A binder at this site on the cytosine methyltransferase of Maribacter sp. 4G9 has to cover greasy side chains without stranding the charges among them. Valine, isoleucine, phenylalanine and methionine lie between glutamates and lysines, across helices, a strand and loops, and any polar group that loses its water needs a new partner.

The target: MANKHHNRKEFLDRRKELRKNLTPAEAFLWKHLKAKQLESRKFHKQHSIDWYIVDFYCPSEKLIIELDGQVHMNPTAQEYDEKRTEHIENLGLKVIRFENKMVFENLPSILEEIKKNFTSSSL

The starting nanobody: QVQLVESGGGLVQPGRSLRLSCAASGYTSSTDTMAWYRQAPGKQRELVASIYKAGTTYYADSVKGRFTISRDNGKNTVYLQMNSLKPEDTAVYYCNVGDDDYWGQGTQVTVSS

The predicted pose of the binder on its target:
């Protein structure tokens, strides 16, 4: 079930598909997630879930991390974000979100908050 | 539409306490962070404290040990308990719930003898 939903290229999130690079906030957080350095958890960046691309995904924790620098005032964009989150959570994945500015201003607390969402034993 | 309503500000003497509240409505849950910022006249807005959904907190060095942030997730409300207030704490205080584009009118805190 979950594996057929991951990395499905025919349904990629159009907004993230068009950008090839991490945002500055994504790049900064990635430096602290990569190479299993956060409590031995493997994270993937820009991971596909059905037709969506998520910023970071930890398979062992079924945890998705999203960095969001804006809340759209456009009702269509708000509906898209709500449907996206609902769809992902219906697959049994947990979504946590952080503001881009907090990644730069408050990184130690963000890493602590991420770790508080780990439910399995440290590998 | 997200709406933020700050309250609890006022004029107090140094050493006294105030409790700020912020109720958020129309919140989309695009982030898990709630925070208090402040802006003194002629200064940039600065982060005072933040709290995450799982309970992680952050405090600026200037307020550590004196201010306590808390949240009520059931009411979508964030609080700032401000003890041992100093004249340097005088500012307009704002809450924020996930986007730099959504700010309320703020609540004035004035610490003066």
């Amino acid at each position: 079930m979950a594996n057929k939903h991951h990395n499905r290229k025919e349904f990629l999130d159009r907004r993230k598909e068009l950008r090839k690079n991490l945002t500055p906030a994504e790049a900064f957080l990635w430096k602290h997630l990569k190479a299993k350095q956060l409590e031995s958890r493997k994270f993937h960046k820009q991971h596909s879930i059905d037709w969506y691309i998520v910023d970071f995904y930890c398979p062992s924790e079924k945890l998705i991390i999203e960095l969001d620098g804006q809340v759209h005032m456009n009702p269509t964009a708000q509906e898209y974000d709500e449907k996206r989150t609902e769809h992902i959570e219906n697959l049994g994945l947990k979504v946590i979100r952080f503001e881009n500015k907090m990644v730069f201003e408050n990184l130690p607390s963000i890493l602590e908050e991420i770790k508080k969402n780990f439910t399995s034993s440290s590998l | 539409q997200v709406q933020l309503v700050e309250s609890g500000g006022g004029l107090v003497q140094p050493g006294r306490s105030l409790r700020l509240s912020c109720a958020a409505s129309g919140y989309t849950s695009s982030t898990d962070t709630m925070a208090w910022y402040r802006q003194a006249p002629g200064k940039q807005r600065e982060l005072v404290a933040s709290i995450y959904k799982a309970g992680t907190t952050y405090y600026a060095d200037s307020v550590k040990g004196r201010f306590t942030i808390s949240r009520d997730n059931g009411k979508n409300t964030v609080y700032l308990q401000m003890n041992s207030l100093k004249p340097e704490d005088t500012a307009v205080y704002y809450c924020n719930v996930g986007d730099d584009d959504y700010w309320g009118q703020g609540t004035q805190v004035t610490v003066s003898s």

The structures and binding effects here were all computed, and experiments might tell a different story. Numbering is sequential along each chain, without an antibody scheme, and the parent means the best design at the time.

At the outset, the nanobody's CDR2 lay against the target helix bearing E113, CDR1 made a backbone hydrogen bond to target R97, and CDR3 met the target loop around V71.

## T56Y/Y58L/D99P

T56Y/Y58L/D99P was predicted to diminish binding. In the parent, T56 hydrogen-bonded to target E113, Y58 rested on target N106, and D99 touched target Q70 and V71. The mutant could not be placed reliably, and no one change could be blamed.

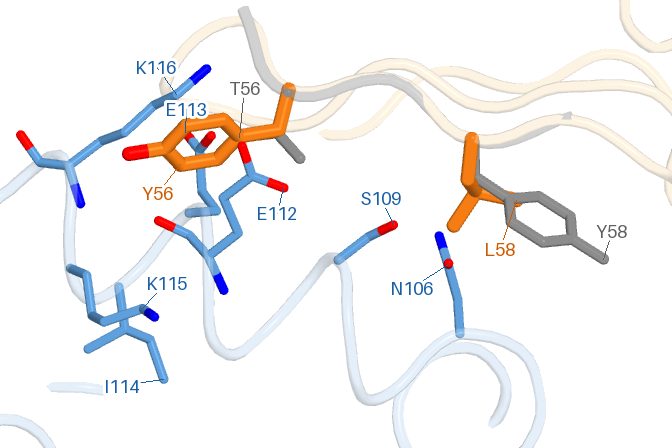
T56Y and Y58L overlaid on the parent's pose near target N106, S109 and E113, with old side chains gray, new ones orange and target residues blue. Here and below, any dashes link polar atoms that lie close in one sampled model; the text follows the consensus of the predictions, so the two can differ.

## Y52G

The prediction for Y52G was diminished binding. This CDR2 tyrosine had lain against target F98, S109, I110 and E113 and hydrogen-bonded to N106. Glycine left the pose uncertain, probably because it could replace none of that.

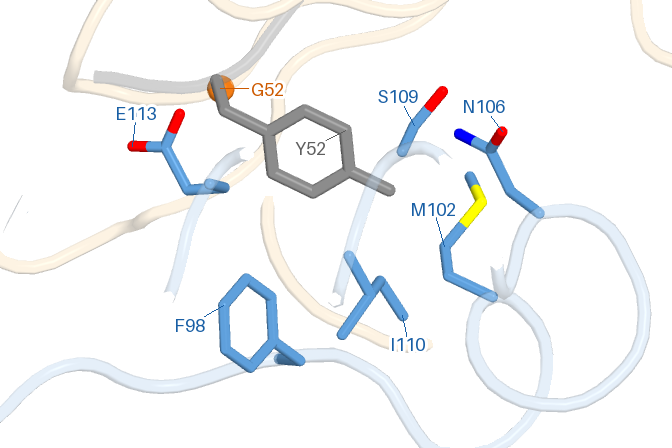
Y52G on the parent's pose, near target F98, N106 and I110.

## S30N/D32F/D99Y

S30N/D32F/D99Y was predicted to be damaging, and gave no dependable pose. S30 had only grazed the target, while D32 bonded to target R97 through its backbone and D99 met target Q70 and V71. Two new rings may have crowded these spots.

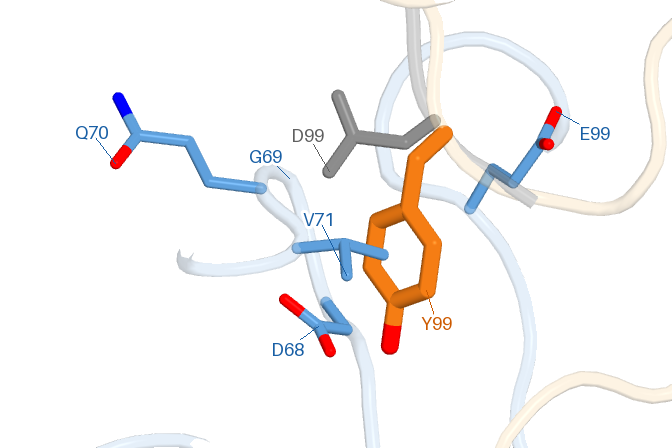
D99Y on the parent's pose, beside target Q70 and V71.

## Y52S

Y52S was expected to diminish binding. Serine kept a hydroxyl, yet the binder found no clear placement. Together with glycine, this suggested that position 52 needed the ring's reach and bulk against target F98 and the helix.

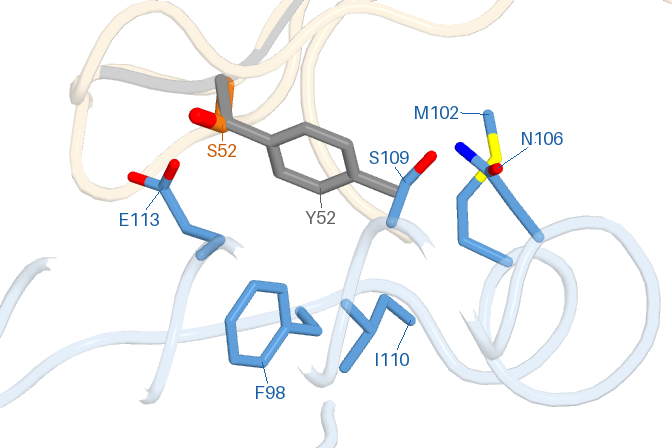
Y52S on the parent's pose, with target F98, I110 and E113.

## T56L

As modelled, T56L was damaging. Threonine had fitted against target S109, E112 and E113 while hydrogen-bonding to E113. Leucine is larger and has no hydroxyl to offer a carboxylate, and either difference could explain the unresolved pose.

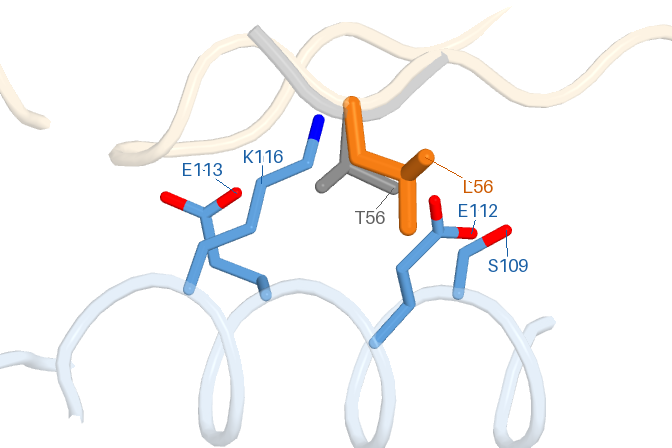
T56L on the parent's pose, facing target S109, E112 and E113.

## T33D/D99L/Y102F

Predicted binding diminished with T33D/D99L/Y102F. The original residues had touched target M102, Q70 and V71, and M73, respectively, and no trustworthy pose emerged for their replacements. A carboxylate beside methionine was a plausible liability, though not an isolated one.

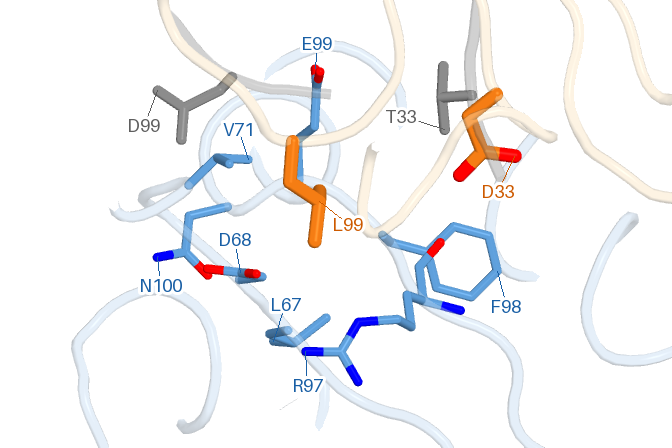
D99L and T33D on the parent's pose, near target V71, R97 and E99.

## T33I/K53R/D99R

T33I/K53R/D99R was predicted to boost binding and became the parent. The pose shifted, with R99 forming a salt bridge to target D68 and the R53 backbone bonding to target E113, while I33 lost steady contact with target M102. Binder Y27 and Y102 both reached target Q78, but Y52 gave up target N106 and I110, and D100 stopped packing against target K101. Reversing a charge near an acidic loop may have helped, although the three changes shared the credit.

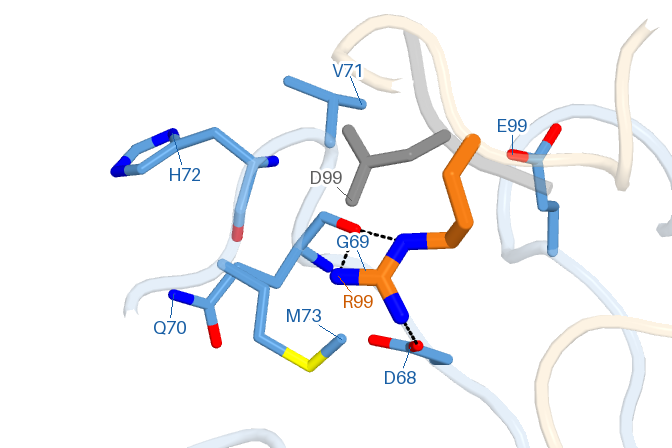
D99R beside target D68, V71 and H72.

## T31I

T31I, predicted to be advantageous, was carried forward. Neither residue at this CDR1 position held a steady target contact, so the benefit was presumably indirect. Binder D32 gained packing against target I96 and R53 bonded to the backbone of target V95, while Y27 left target Q78.

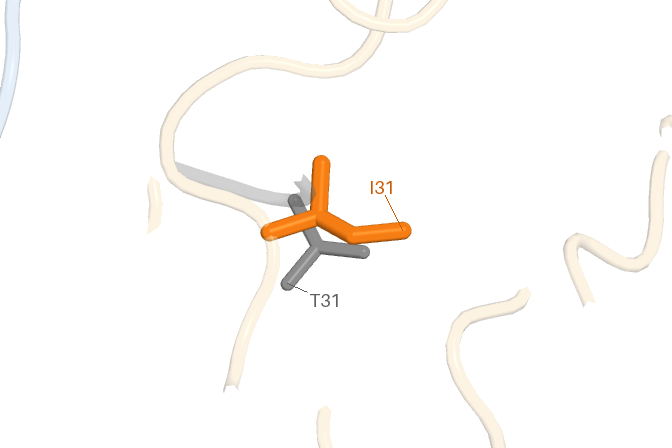
T31I, with no target residue close enough to draw.

## D32Y/T56S/R99G

D32Y/T56S/R99G was predicted to be severely damaging. D32 had lain along target I96 and R97, T56 had bonded to both the backbone and side chain of target E113, and R99 had touched target H72. With all three CDRs altered, the pose became unreliable for reasons that could not be separated.

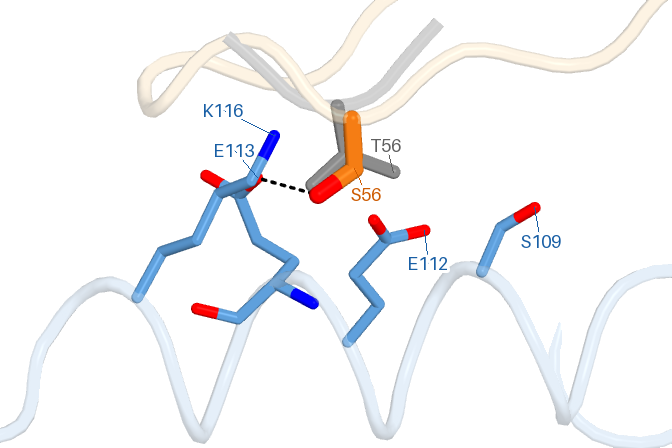
T56S near target S109, E112 and E113.

## Y52G in the later parent

In this background, Y52G was predicted to diminish binding sharply. The tyrosine still covered target F98 and E113, and without it the placement was again uncertain. Its bond to target N106 had already gone, which pointed to packing as its main contribution.

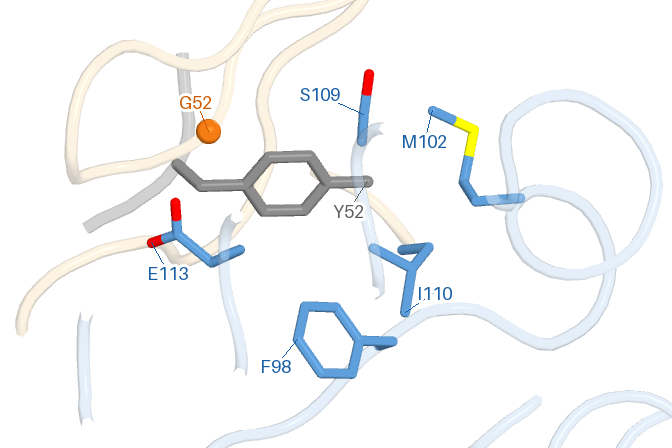
Y52G with target F98, M102 and E113.

## R53G

R53G diminished computed binding. Glycine kept the backbone bond to target E113 but lost arginine's bond to the backbone of target V95. Binder D32 also traded packing against target I96 for a salt bridge to R97. The arginine side chain apparently helped tie CDR2 to the target strand.

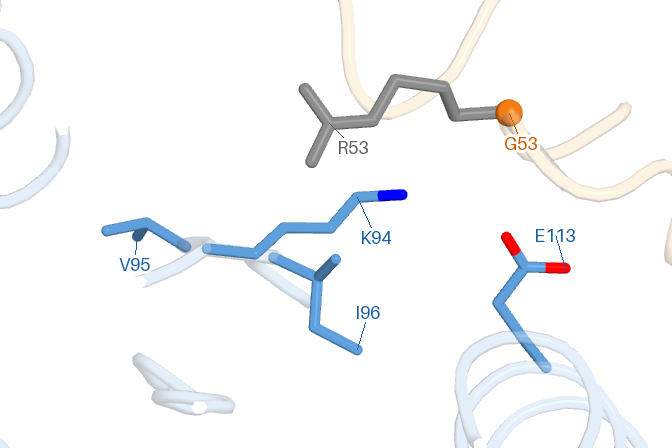
R53G near target V95, I96 and E113.

## G98L

G98L was predicted to be highly damaging. Glycine and leucine alike only brushed target E99, so the contacts did not explain the loss. CDR3 may have needed glycine's small size or backbone freedom.

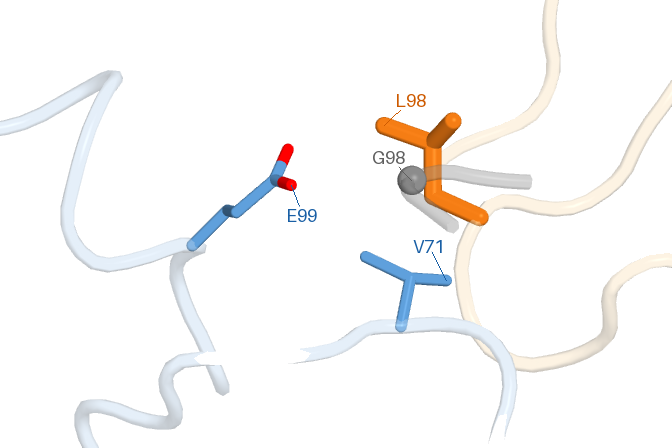
G98L with target V71 and E99.

## G55K

Expected binding diminished greatly with G55K. This CDR2 glycine had sat at the fringe of target E113 and K116, and lysine gave no settled pose. It may have strained the turn or been repelled by target K116.

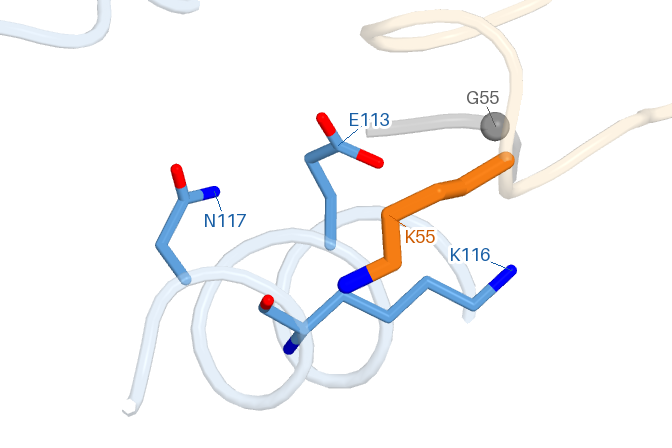
G55K on the parent's pose, beside target E113, K116 and N117.

## Y58S

Y58S was predicted to be tolerated, with binding essentially unchanged, and was not kept. Serine hydrogen-bonded to target N106, which the CDR2 tyrosine had by then only skimmed. Such a bond may gain little over one to water.

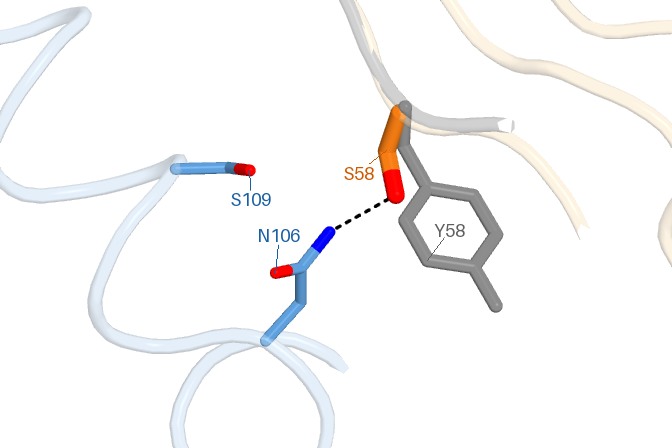
Y58S near target N106 and S109.

## D32E/Y52L/R99W

The prediction for D32E/Y52L/R99W was heavy damage to binding. It replaced the binder's partners for target I96 and R97, F98 and E113, and H72, and left no credible pose. Losing the Y52 ring fitted earlier results, but the other changes could have contributed.

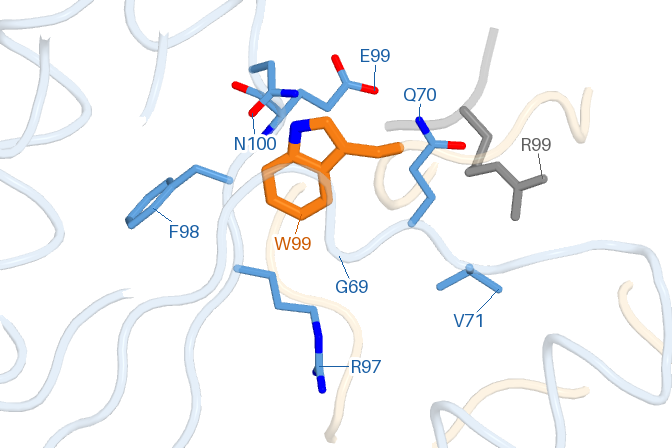
R99W on the parent's pose, near target Q70, V71 and E99.

## I33F

I33F was predicted to boost binding, and this mutant became the parent. Where isoleucine had made no lasting contact, phenylalanine reached from CDR1 to target M102, whose flexible thioether side chain suits an aromatic face. Binder Y27 also regained target Q78, and V97 met target V71, suggesting better seating overall.

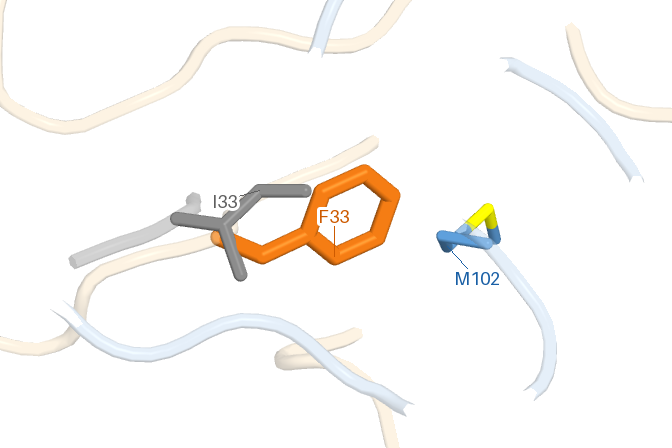
I33F beside target M102.

## G98D

G98D greatly diminished modelled binding. Glycine had lightly touched target Q70 and E99, and aspartate found no steady partner. Binder R99 exchanged its bond to the backbone of target V71 for a salt bridge with target E99, and the new Y27 and V97 contacts vanished. Since leucine had also fared badly, loop geometry seemed a likelier cause than charge alone.

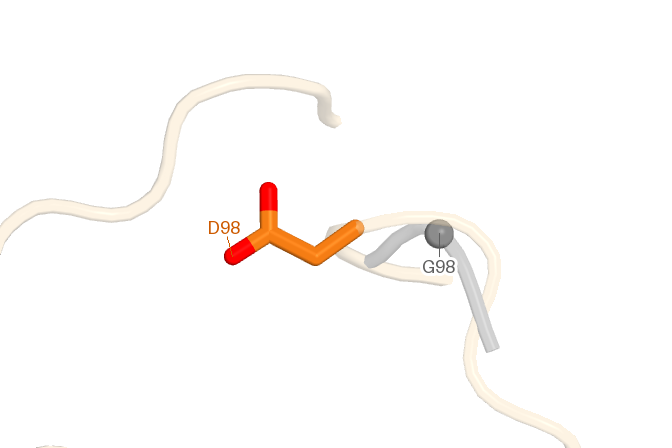
G98D, with the parent laid onto the new pose and no target residue near enough to draw.

## Y52K/A54D/G98R

Y52K/A54D/G98R was predicted to be very damaging, and its pose was indeterminate. It removed the ring over target F98 and the sensitive CDR3 glycine, along with an alanine that had touched target K116 and bonded through its backbone to E113. The cost of A54D itself remained unknown.

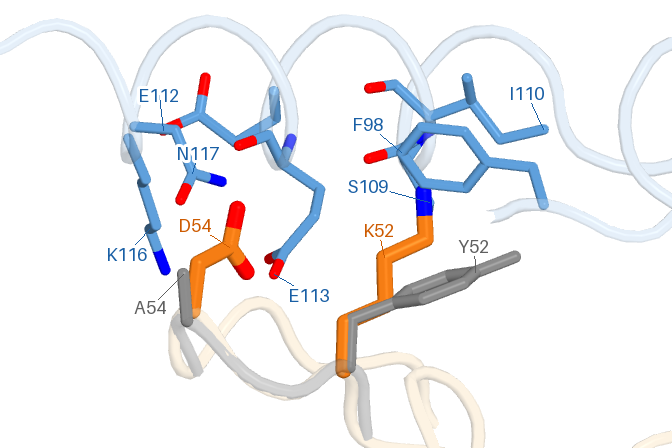
Y52K and A54D on the parent's pose, near target F98, E113 and K116.

## Y52F/G55S/R99D

With Y52F/G55S/R99D, predicted binding diminished steeply. Y52 had covered target F98 and E113, the G55 backbone had bonded to target K116, and R99 had engaged target V71 and M73. The mutant could not be positioned with confidence, and its other changes obscured whether phenylalanine could serve at 52.

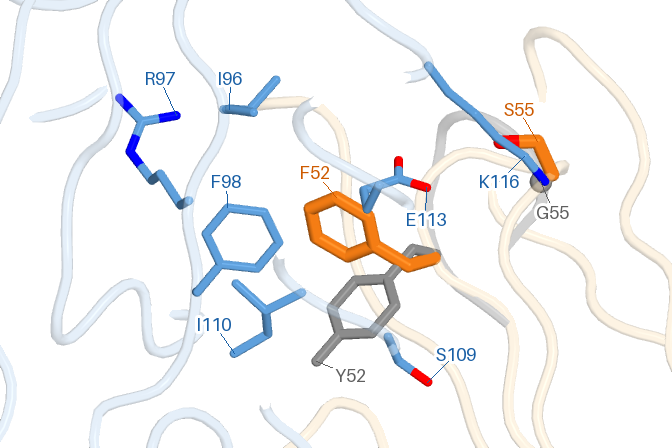
Y52F and G55S on the parent's pose, near target F98, E113 and K116.

## What the target wanted

The best design was T31I/T33F/K53R/D99R, predicted to bind far better than the starting nanobody through a confidently modelled interface.

Its sequence: QVQLVESGGGLVQPGRSLRLSCAASGYTSSIDFMAWYRQAPGKQRELVASIYRAGTTYYADSVKGRFTISRDNGKNTVYLQMNSLKPEDTAVYYCNVGRDDYWGQGTQVTVSS

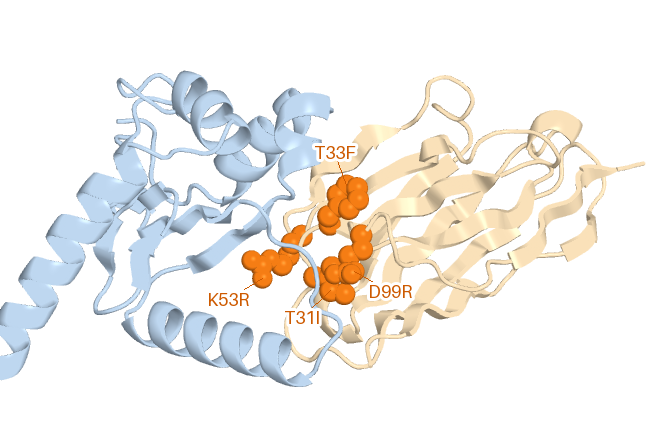
The final complex, with the target pale blue, the binder pale orange and side chains that differ from the start as orange spheres.

The predictions favored a CDR2 fitted closely to the target helix, with backbone bonds from binder residues 53 to 56 to target E113 and K116. That meant an aromatic ring at 52 over target F98, arginine at 53 reaching the backbone of target V95, and a compact, hydroxyl-bearing threonine at 56 for target E113. Binder position 58 accepted serine as readily as tyrosine.

In CDR1, they favored phenylalanine at 33 against target M102 and, apparently indirectly, isoleucine at 31. Binder D32 lay along target I96 and R97, and the long R99 of CDR3 against target V71 and M73, though neither position was changed alone. The changes to avoid, by these predictions, were stripping the side chain from binder Y52 or R53, putting a bulky hydrophobe at 56, and replacing G55 or G98, which were sensitive even when they scarcely touched the target.